The target is ribonuclease P protein component 2 from Candidatus Bathyarchaeota archaeon: MPVRGTGRRYLAISLDGGDAYSEQEVSDALYQAVRELFGYFGVSGLQPRLIEYDEETRKGIVRCSRSHTREMRAALALITEISNNDAAVRVTGASGTIKSLKANAASK

The starting binder is a 119-residue nanobody: QVKLEESGGGLVQAGRSLRLSCAASEHLDSLKVAGWFRQAPGKERESVAVIIFREDIISYADSVKGRFTISRDNAKKTLYLQMNSLKPEDTAVYYCAAASKGRIRFESWGQGTQVTVSS

Modelled complex:
């Protein structure tokens, strides 16, 4: 594979509806959505990763390649279930650093 | 469930072009996502090009960027893959796939069309 991207993008997410899901279940759903939409090489290009997820607040942070931020947003928007239960994922912010992302979330 | 039928495959020399077509049984507006996948002998199926209709996002495999173009004709209910500058490495069975709104998985697949690129 010829391309090696180093830029990162962080997306704040919030899960709406459904059950309380574990961090692992959310991580698996994220990976599966990217794989289903863009295939194995798409996963390699997007480099999706759940950086953190708080099960009580249903909020987390997803990291991806900067050059594929639109694809990552689309994959998240297309998630309709986690562990065979209804779920929806909203992206509530995007930033090049986690610090900036959390500062924006605090401002409402 | 949408039905899909590919056409346009064949044998071509390296450097030449082909256009694949994928006829859908429903208007493309009823789909959430559609795309082209390929599988060479002994390899896993891989994504080639995907279009996500509502977000108007198009994603290409790195190996085909700049050479392949996904497009559509809503009036004809048809998805296209224009393949330029073909290489022997592009030899594979090409599949069209789609998912209806309300589903994440590609649920509908065509039968596949063989593309063979000779040097």
């Amino acid at each position: 594979m010829p391309v090696r991207g180093t830029g990162r993008r962080y997306l704040a997410i919030s899960l709406d509806g459904g059950d309380a899901y574990s961090e692992q279940e959310v991580s698996d759903a994220l990976y599966q959505a990217v794989r289903e939409l863009f295939g194995y090489f798409g996963v390699s290009g997007l480099q999706p990763r759940l950086i953190e997820y708080d099960e009580e607040t249903r909020k987390g942070i997803v990291r991806c390649s900067r050059s594929h931020t639109r694809e990552m947003r689309a994959a998240l928007a297309l998630i309709t279930e986690i562990s065979n239960n209804d779920a929806a994922v909203r992206v509530t912010g995007a930033s090049g650093t986690i610090k900036s992302l959390k500062a924006n979330a605090a401002s409402k | 469930q949408v039905k899909l039928e590919e056409s346009g495959g064949g044998l071509v020399q390296a450097g030449r072009s082909l256009r694949l077509s994928c006829a859908a049984s429903e208007h493309l507006d009823s789909l959430k996502v559609a795309g082209w996948f390929r599988q060479a002998p002994g390899k896993e199926r891989e994504s080639v090009a995907v279009i996500i209709f509502r977000e108007d996002i198009i994603s290409y495999a790195d190996s085909v960027k700049g050479r392949f173009t996904i497009s559509r004709d809503n009036a004809k209910k048809t998805l296209y893959l224009q393949m330029n500058s073909l290489k022997p490495e592009d030899t594979a069975v090409y599949y069209c796939a789609a998912a209806s709104k309300g589903r994440i998985r590609f649920e509908s697949w065509g039968q596949g069309t063989q593309v063979t690129v000779s040097s």

The site on the target is mostly helical, with a hydrophobic patch formed by L37, F38, A74 and L78 and charged residues such as E36, R70 and E71 nearby. The nanobody meets it through all three CDRs and framework residue S47. Numbering runs sequentially along each chain, without an antibody scheme.

All structures and binding effects here are computed predictions, not experimental findings. Each variant is built on the baseline, the best design up to that point, and compared with it.

## G102R

How does G102R compare with the baseline in predicted binding? It is roughly level, so the baseline stays. In CDR3, G102 only grazes the target's T80, whereas arginine packs against T80 and forms a backbone hydrogen bond with it. There is evidently room for a long side chain, but the added contact brings no clear gain.

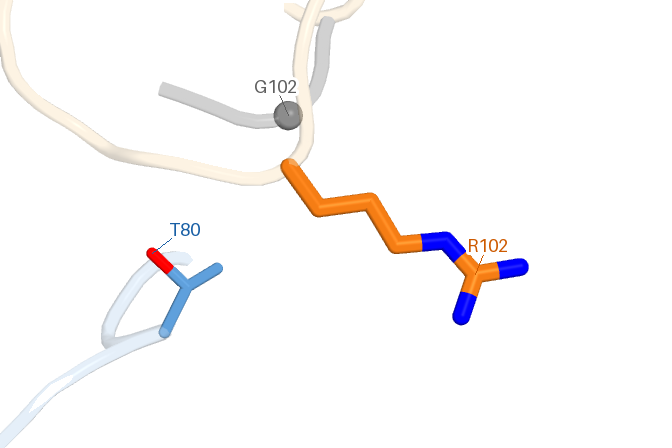
G102R beside the target's T80, with the old side chain gray, the new one orange and target residues blue. Only one of the repeated predictions is pictured each time, with dashes for its possible hydrogen bonds; the text counts only contacts that most of the models share.

## S59N and G102D

Do S59N and G102D together undermine predicted binding? Yes, and both are dropped. In the baseline, S59 of CDR2 rests against the target's F38 and E71, and G102 brushes T80. The variant cannot be placed reliably on the target, so its contacts are unknown. Asparagine might crowd a snug spot, or aspartate might suit an acidic neighborhood poorly, but the effects cannot be separated.

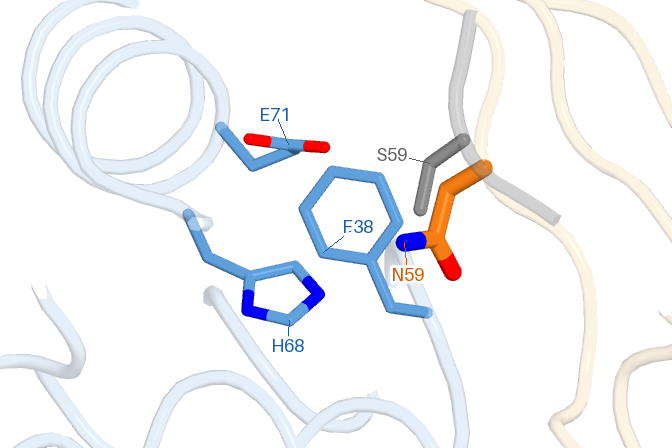
S59N with the target's F38, H68 and E71.

## V50A and I52L

Is a variant with V50A and I52L expected to bind worse? Yes, worse, and it is set aside. Both CDR2 residues cover the target's hydrophobic patch, V50 at F38 and I52 at A74 and L78. No dependable pose emerges for the variant. Alanine removes bulk and leucine moves a branch point, so either could spoil a close fit.

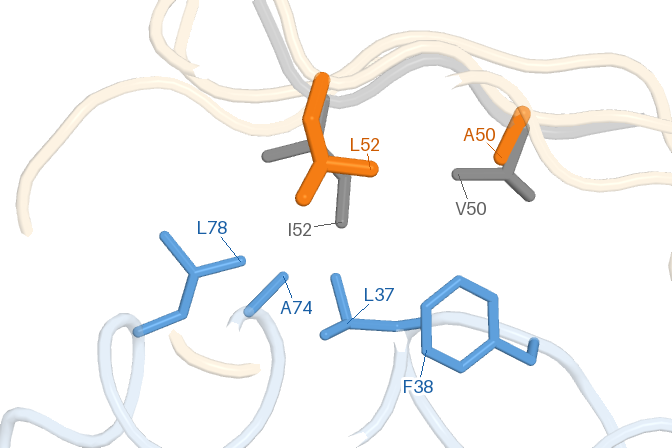
V50A and I52L laid onto the earlier design's pose, with the target's L37, F38, A74 and L78.

## I104N

Does I104N give the target a stronger partner? No, the prediction is for an equivalent one, and isoleucine stays. I104 in CDR3 lies against the target's A33, L78 and I79. Asparagine instead touches T80 and hydrogen-bonds to it. The new polar contact may make up for the lost hydrophobic packing.

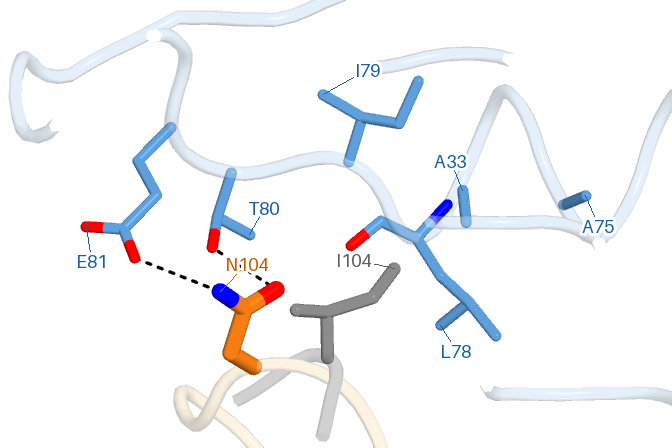
I104N with the target's A33, L78, I79 and T80.

## A99W

What does A99W do to target engagement? Engagement is predicted to strengthen, and this variant becomes the baseline. A99 in CDR3 makes no lasting contact, while tryptophan reaches the target's L78. The large ring probably covers hydrophobic surface that alanine is too short to bury.

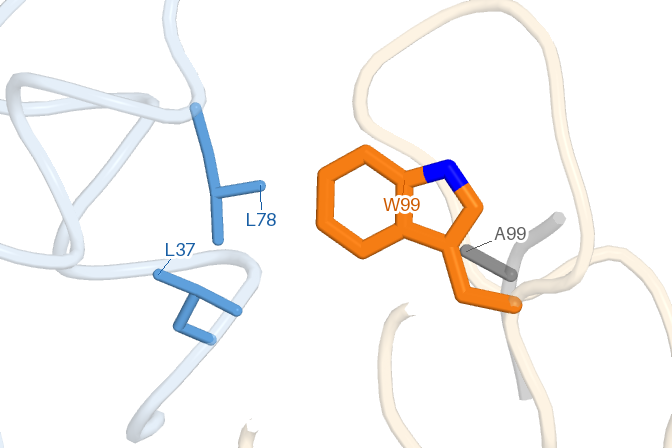
A99W with the target's L37 and L78.

## F106K

How does F106K stack up in modelled binding? It falls far behind and is discarded. F106 in CDR3 sits against the target's L37, and with lysine there the complex has no reliable arrangement. Although the acidic E36 is close, a flexible, charged chain is probably a poor replacement for a ring lying on leucine.

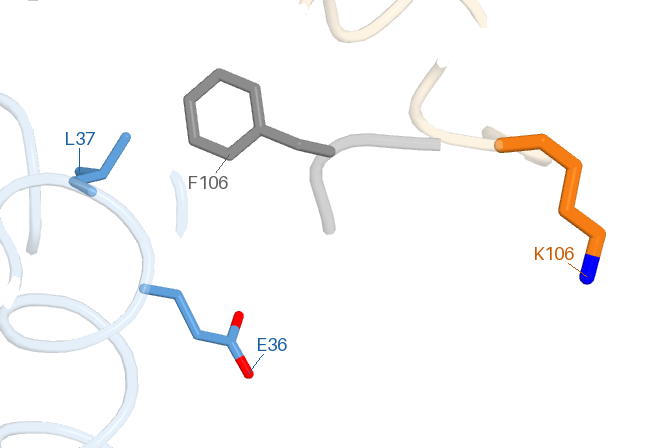
F106K laid onto the earlier design's pose, with the target's E36 and L37.

## F106Y

Does F106Y undermine what the baseline does well? No, it is predicted to build on it, and tyrosine is carried forward. The ring keeps phenylalanine's contact with the target's L37, also lies against E36, and hydrogen-bonds to the L37 backbone. The binder's S47 gains a hydrogen bond to the target's F38 backbone too. Tyrosine seems to suit this spot by adding a polar anchor while preserving the aromatic packing.

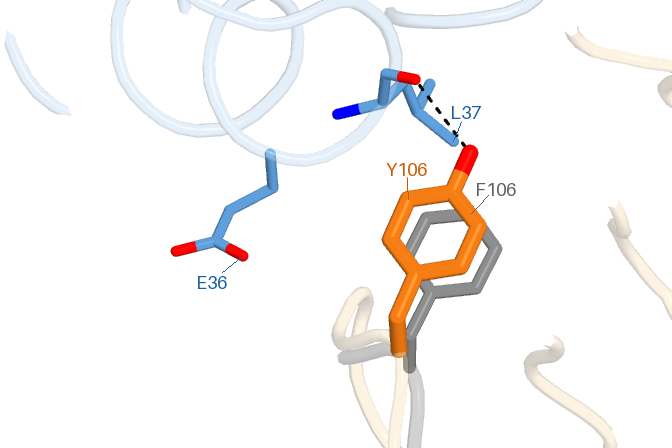
F106Y with the target's E36 and L37.

## R103Y

Is the R103Y variant expected to bind worse? No, about equally, and arginine remains. R103 in CDR3 packs against the target's E81 and forms a salt bridge with it. Tyrosine keeps the packing and offers a hydrogen bond instead, while the binder's E44 loses touch with the target's Y40. E81 appears content with a neutral donor as well as a positive charge.

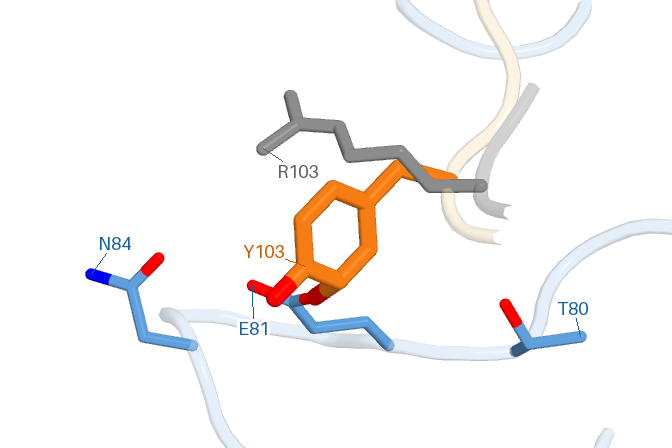
R103Y with the target's T80, E81 and N84.

## D56E and I58V

Do D56E and I58V make a stronger partner for the target? No, the modelled partner is equivalent, and neither is kept. In CDR2, D56 has a backbone hydrogen bond with the target's R70, which glutamate only brushes. Neither isoleucine nor valine at 58 holds a contact, and the binder's S59 slips off the target's F38. These losses seem to cost little.

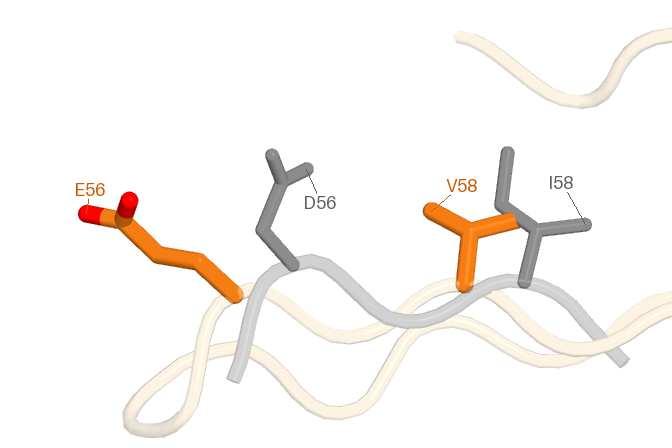
D56E and I58V, with no target residue close enough to be drawn.

## I58S

What is the consequence of I58S for engagement? The prediction shows little change, so the baseline stands. I58 has no persistent contact, and serine just grazes the target's E71. The binder's E44 again loses the target's Y40. That a small polar residue can replace a bulky hydrophobic one suggests this side chain contributes little to the interface.

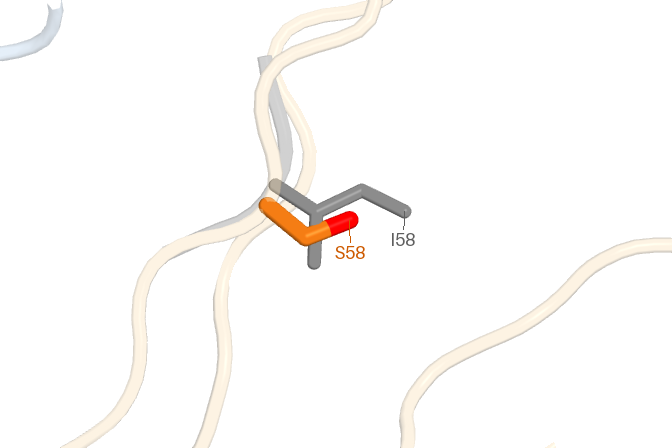
I58S, with no target residue near enough to show.

## D56Q

Where does D56Q stand in computed binding? It is roughly level with the baseline, which keeps its aspartate. Glutamine gives up the backbone hydrogen bond to the target's R70 and finds no lasting replacement. Neither that bond nor the negative charge at 56 appears essential.

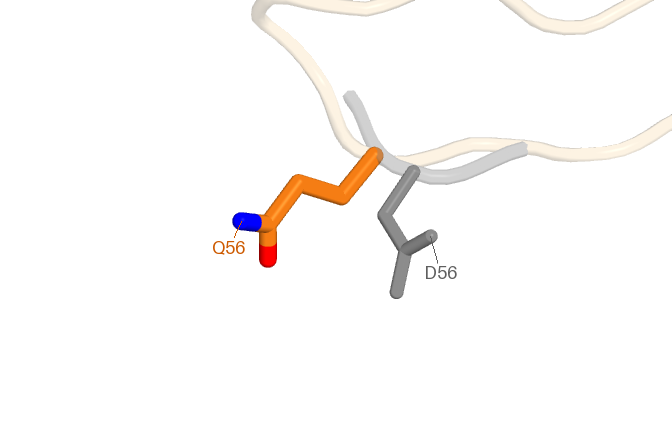
D56Q, with no target residue within drawing distance.

## I57V

Does I57V erode the baseline's predicted binding? No, it improves it, and valine joins the baseline. At this stage I57 in CDR2 packs only against the target's R70, whereas valine also meets E71 and A74. Removing a carbon while keeping the branched shape may let the loop settle closer to the helix.

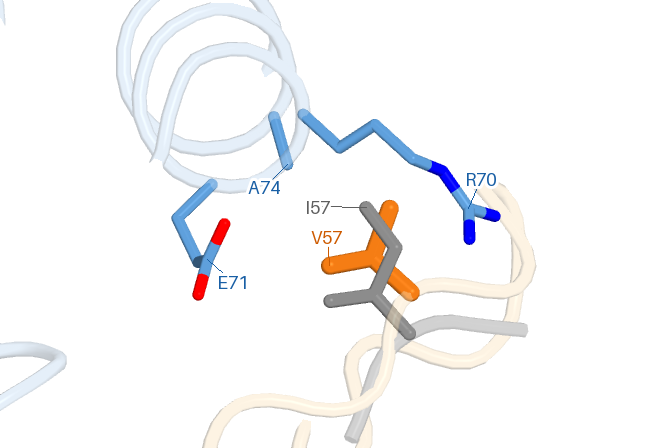
I57V with the target's R70, E71 and A74.

## K32H

Is K32H expected to make binding worse? Yes, and lysine stays. K32 in CDR1 touches the target's L78 in the starting design but has no steady contact in the current baseline. Histidine skims L78, and the binder's I52 picks up the target's L37. These contacts do not explain the decline.

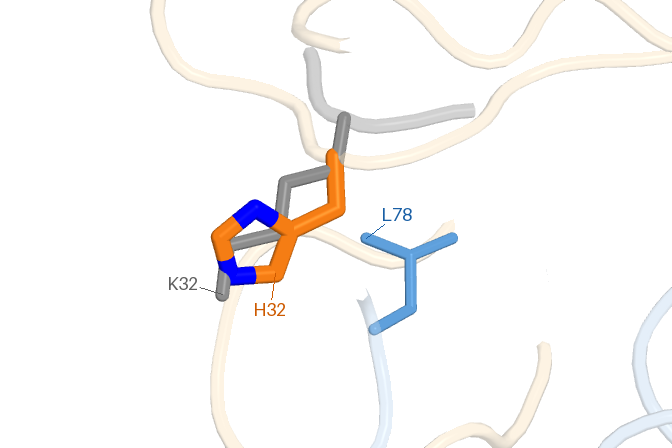
K32H with the target's L78.

## E55M and W99F

Do E55M and W99F give the target a stronger partner? Yes, a stronger one is predicted, and both enter the baseline. E55 in CDR2 touches the target's A74. Methionine stretches along R73, A74 and A77 and makes a backbone hydrogen bond with R70. At 99, phenylalanine retains the L37 contact that tryptophan has by now, but gives up L78. A flexible nonpolar chain plausibly suits the alanine-rich helix face, though neither substitution can be credited alone.

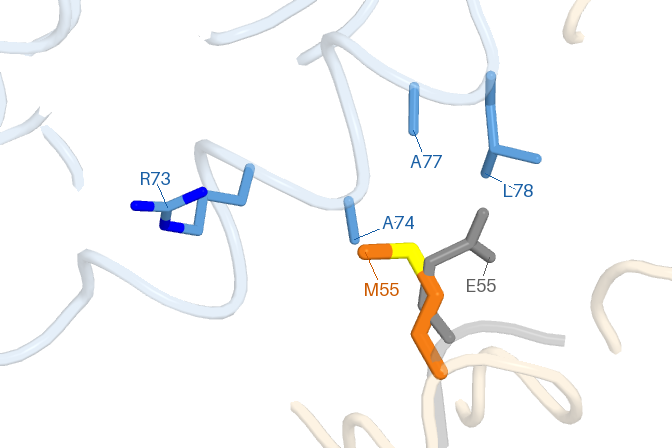
E55M with the target's R73, A74, A77 and L78.

## I58L

How does I58L affect engagement? No real change is predicted, and isoleucine is retained. Both isoleucine and leucine make only glancing contact with the target's E71. As with valine and serine, the position seems too peripheral for its side chain to matter much.

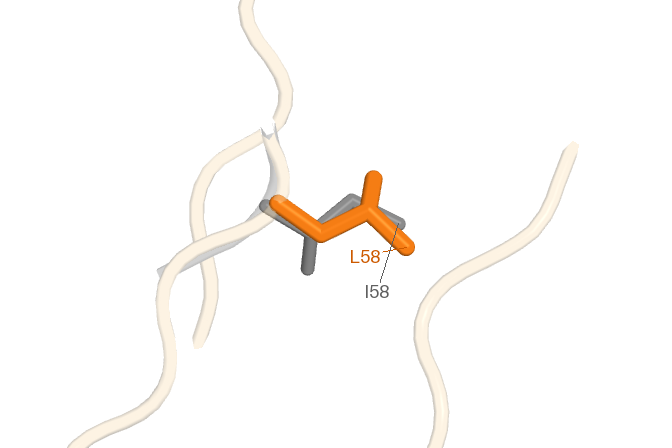
I58L, with no target residue close enough to appear.

## R54I and F99W

How do R54I and F99W fare together in predicted binding? They fall behind, and the baseline is unchanged. R54 in CDR2 has no stable contact, while isoleucine reaches the target's L78. Tryptophan at 99 keeps phenylalanine's L37 contact and also reaches L78. The added packing does not account for the loss. The new side chains might compete for room around L78, but either alone could be responsible.

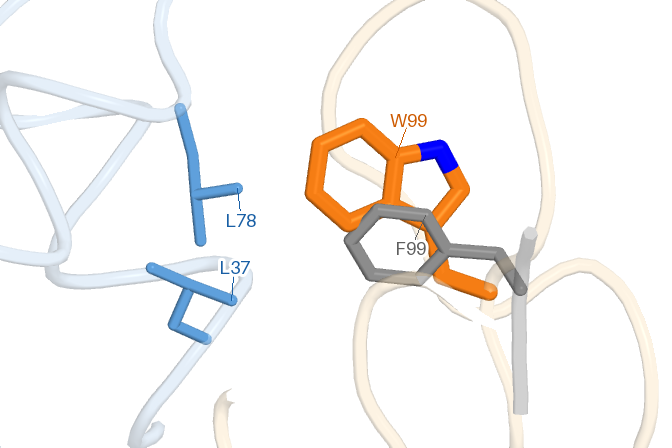
F99W with the target's L37 and L78.

## What this target wants

The best design carries E55M, I57V, A99F and F106Y. It is predicted to bind far better than the start, with a confidently modelled interface.

Its sequence is: QVKLEESGGGLVQAGRSLRLSCAASEHLDSLKVAGWFRQAPGKERESVAVIIFRMDVISYADSVKGRFTISRDNAKKTLYLQMNSLKPEDTAVYYCAAFSKGRIRYESWGQGTQVTVSS

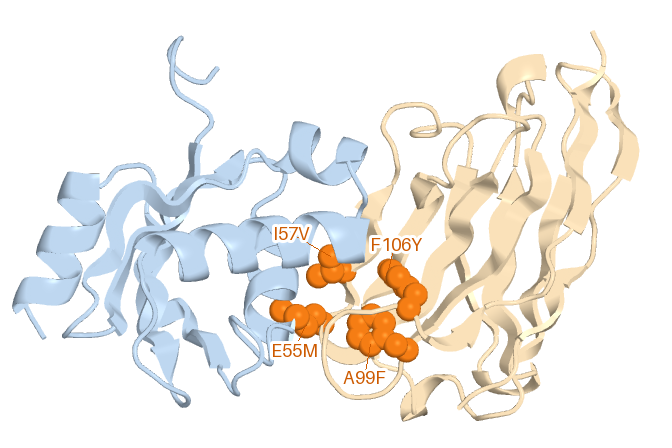
The final complex, with the target pale blue, the binder pale orange and side chains that differ from the start as orange spheres.

The predictions favor nonpolar cover over the target's L37, F38, A74 and L78, supplied by the binder's V33, V50, I52, F99 and I104. They favor an aromatic ring at 99 and tyrosine at 106, which both packs against L37 and bonds to its backbone. Along the target helix from R70 to A77, they favor compact valine at 57 and methionine at 55, the latter seen only together with F99.

Polar contacts edge this core: the binder's S47 bonds to the target's F38 backbone, S59 to E71, and R103 to T80 and E81. Binder positions 56, 58, 102, 103 and 104 each accept a different side chain without clear gain or loss.

The predictions argue most strongly against lysine in place of the ring at 106. They also disfavor K32H and the pairs V50A with I52L, S59N with G102D, and R54I with F99W. Extra contacts alone do not guarantee better predicted binding.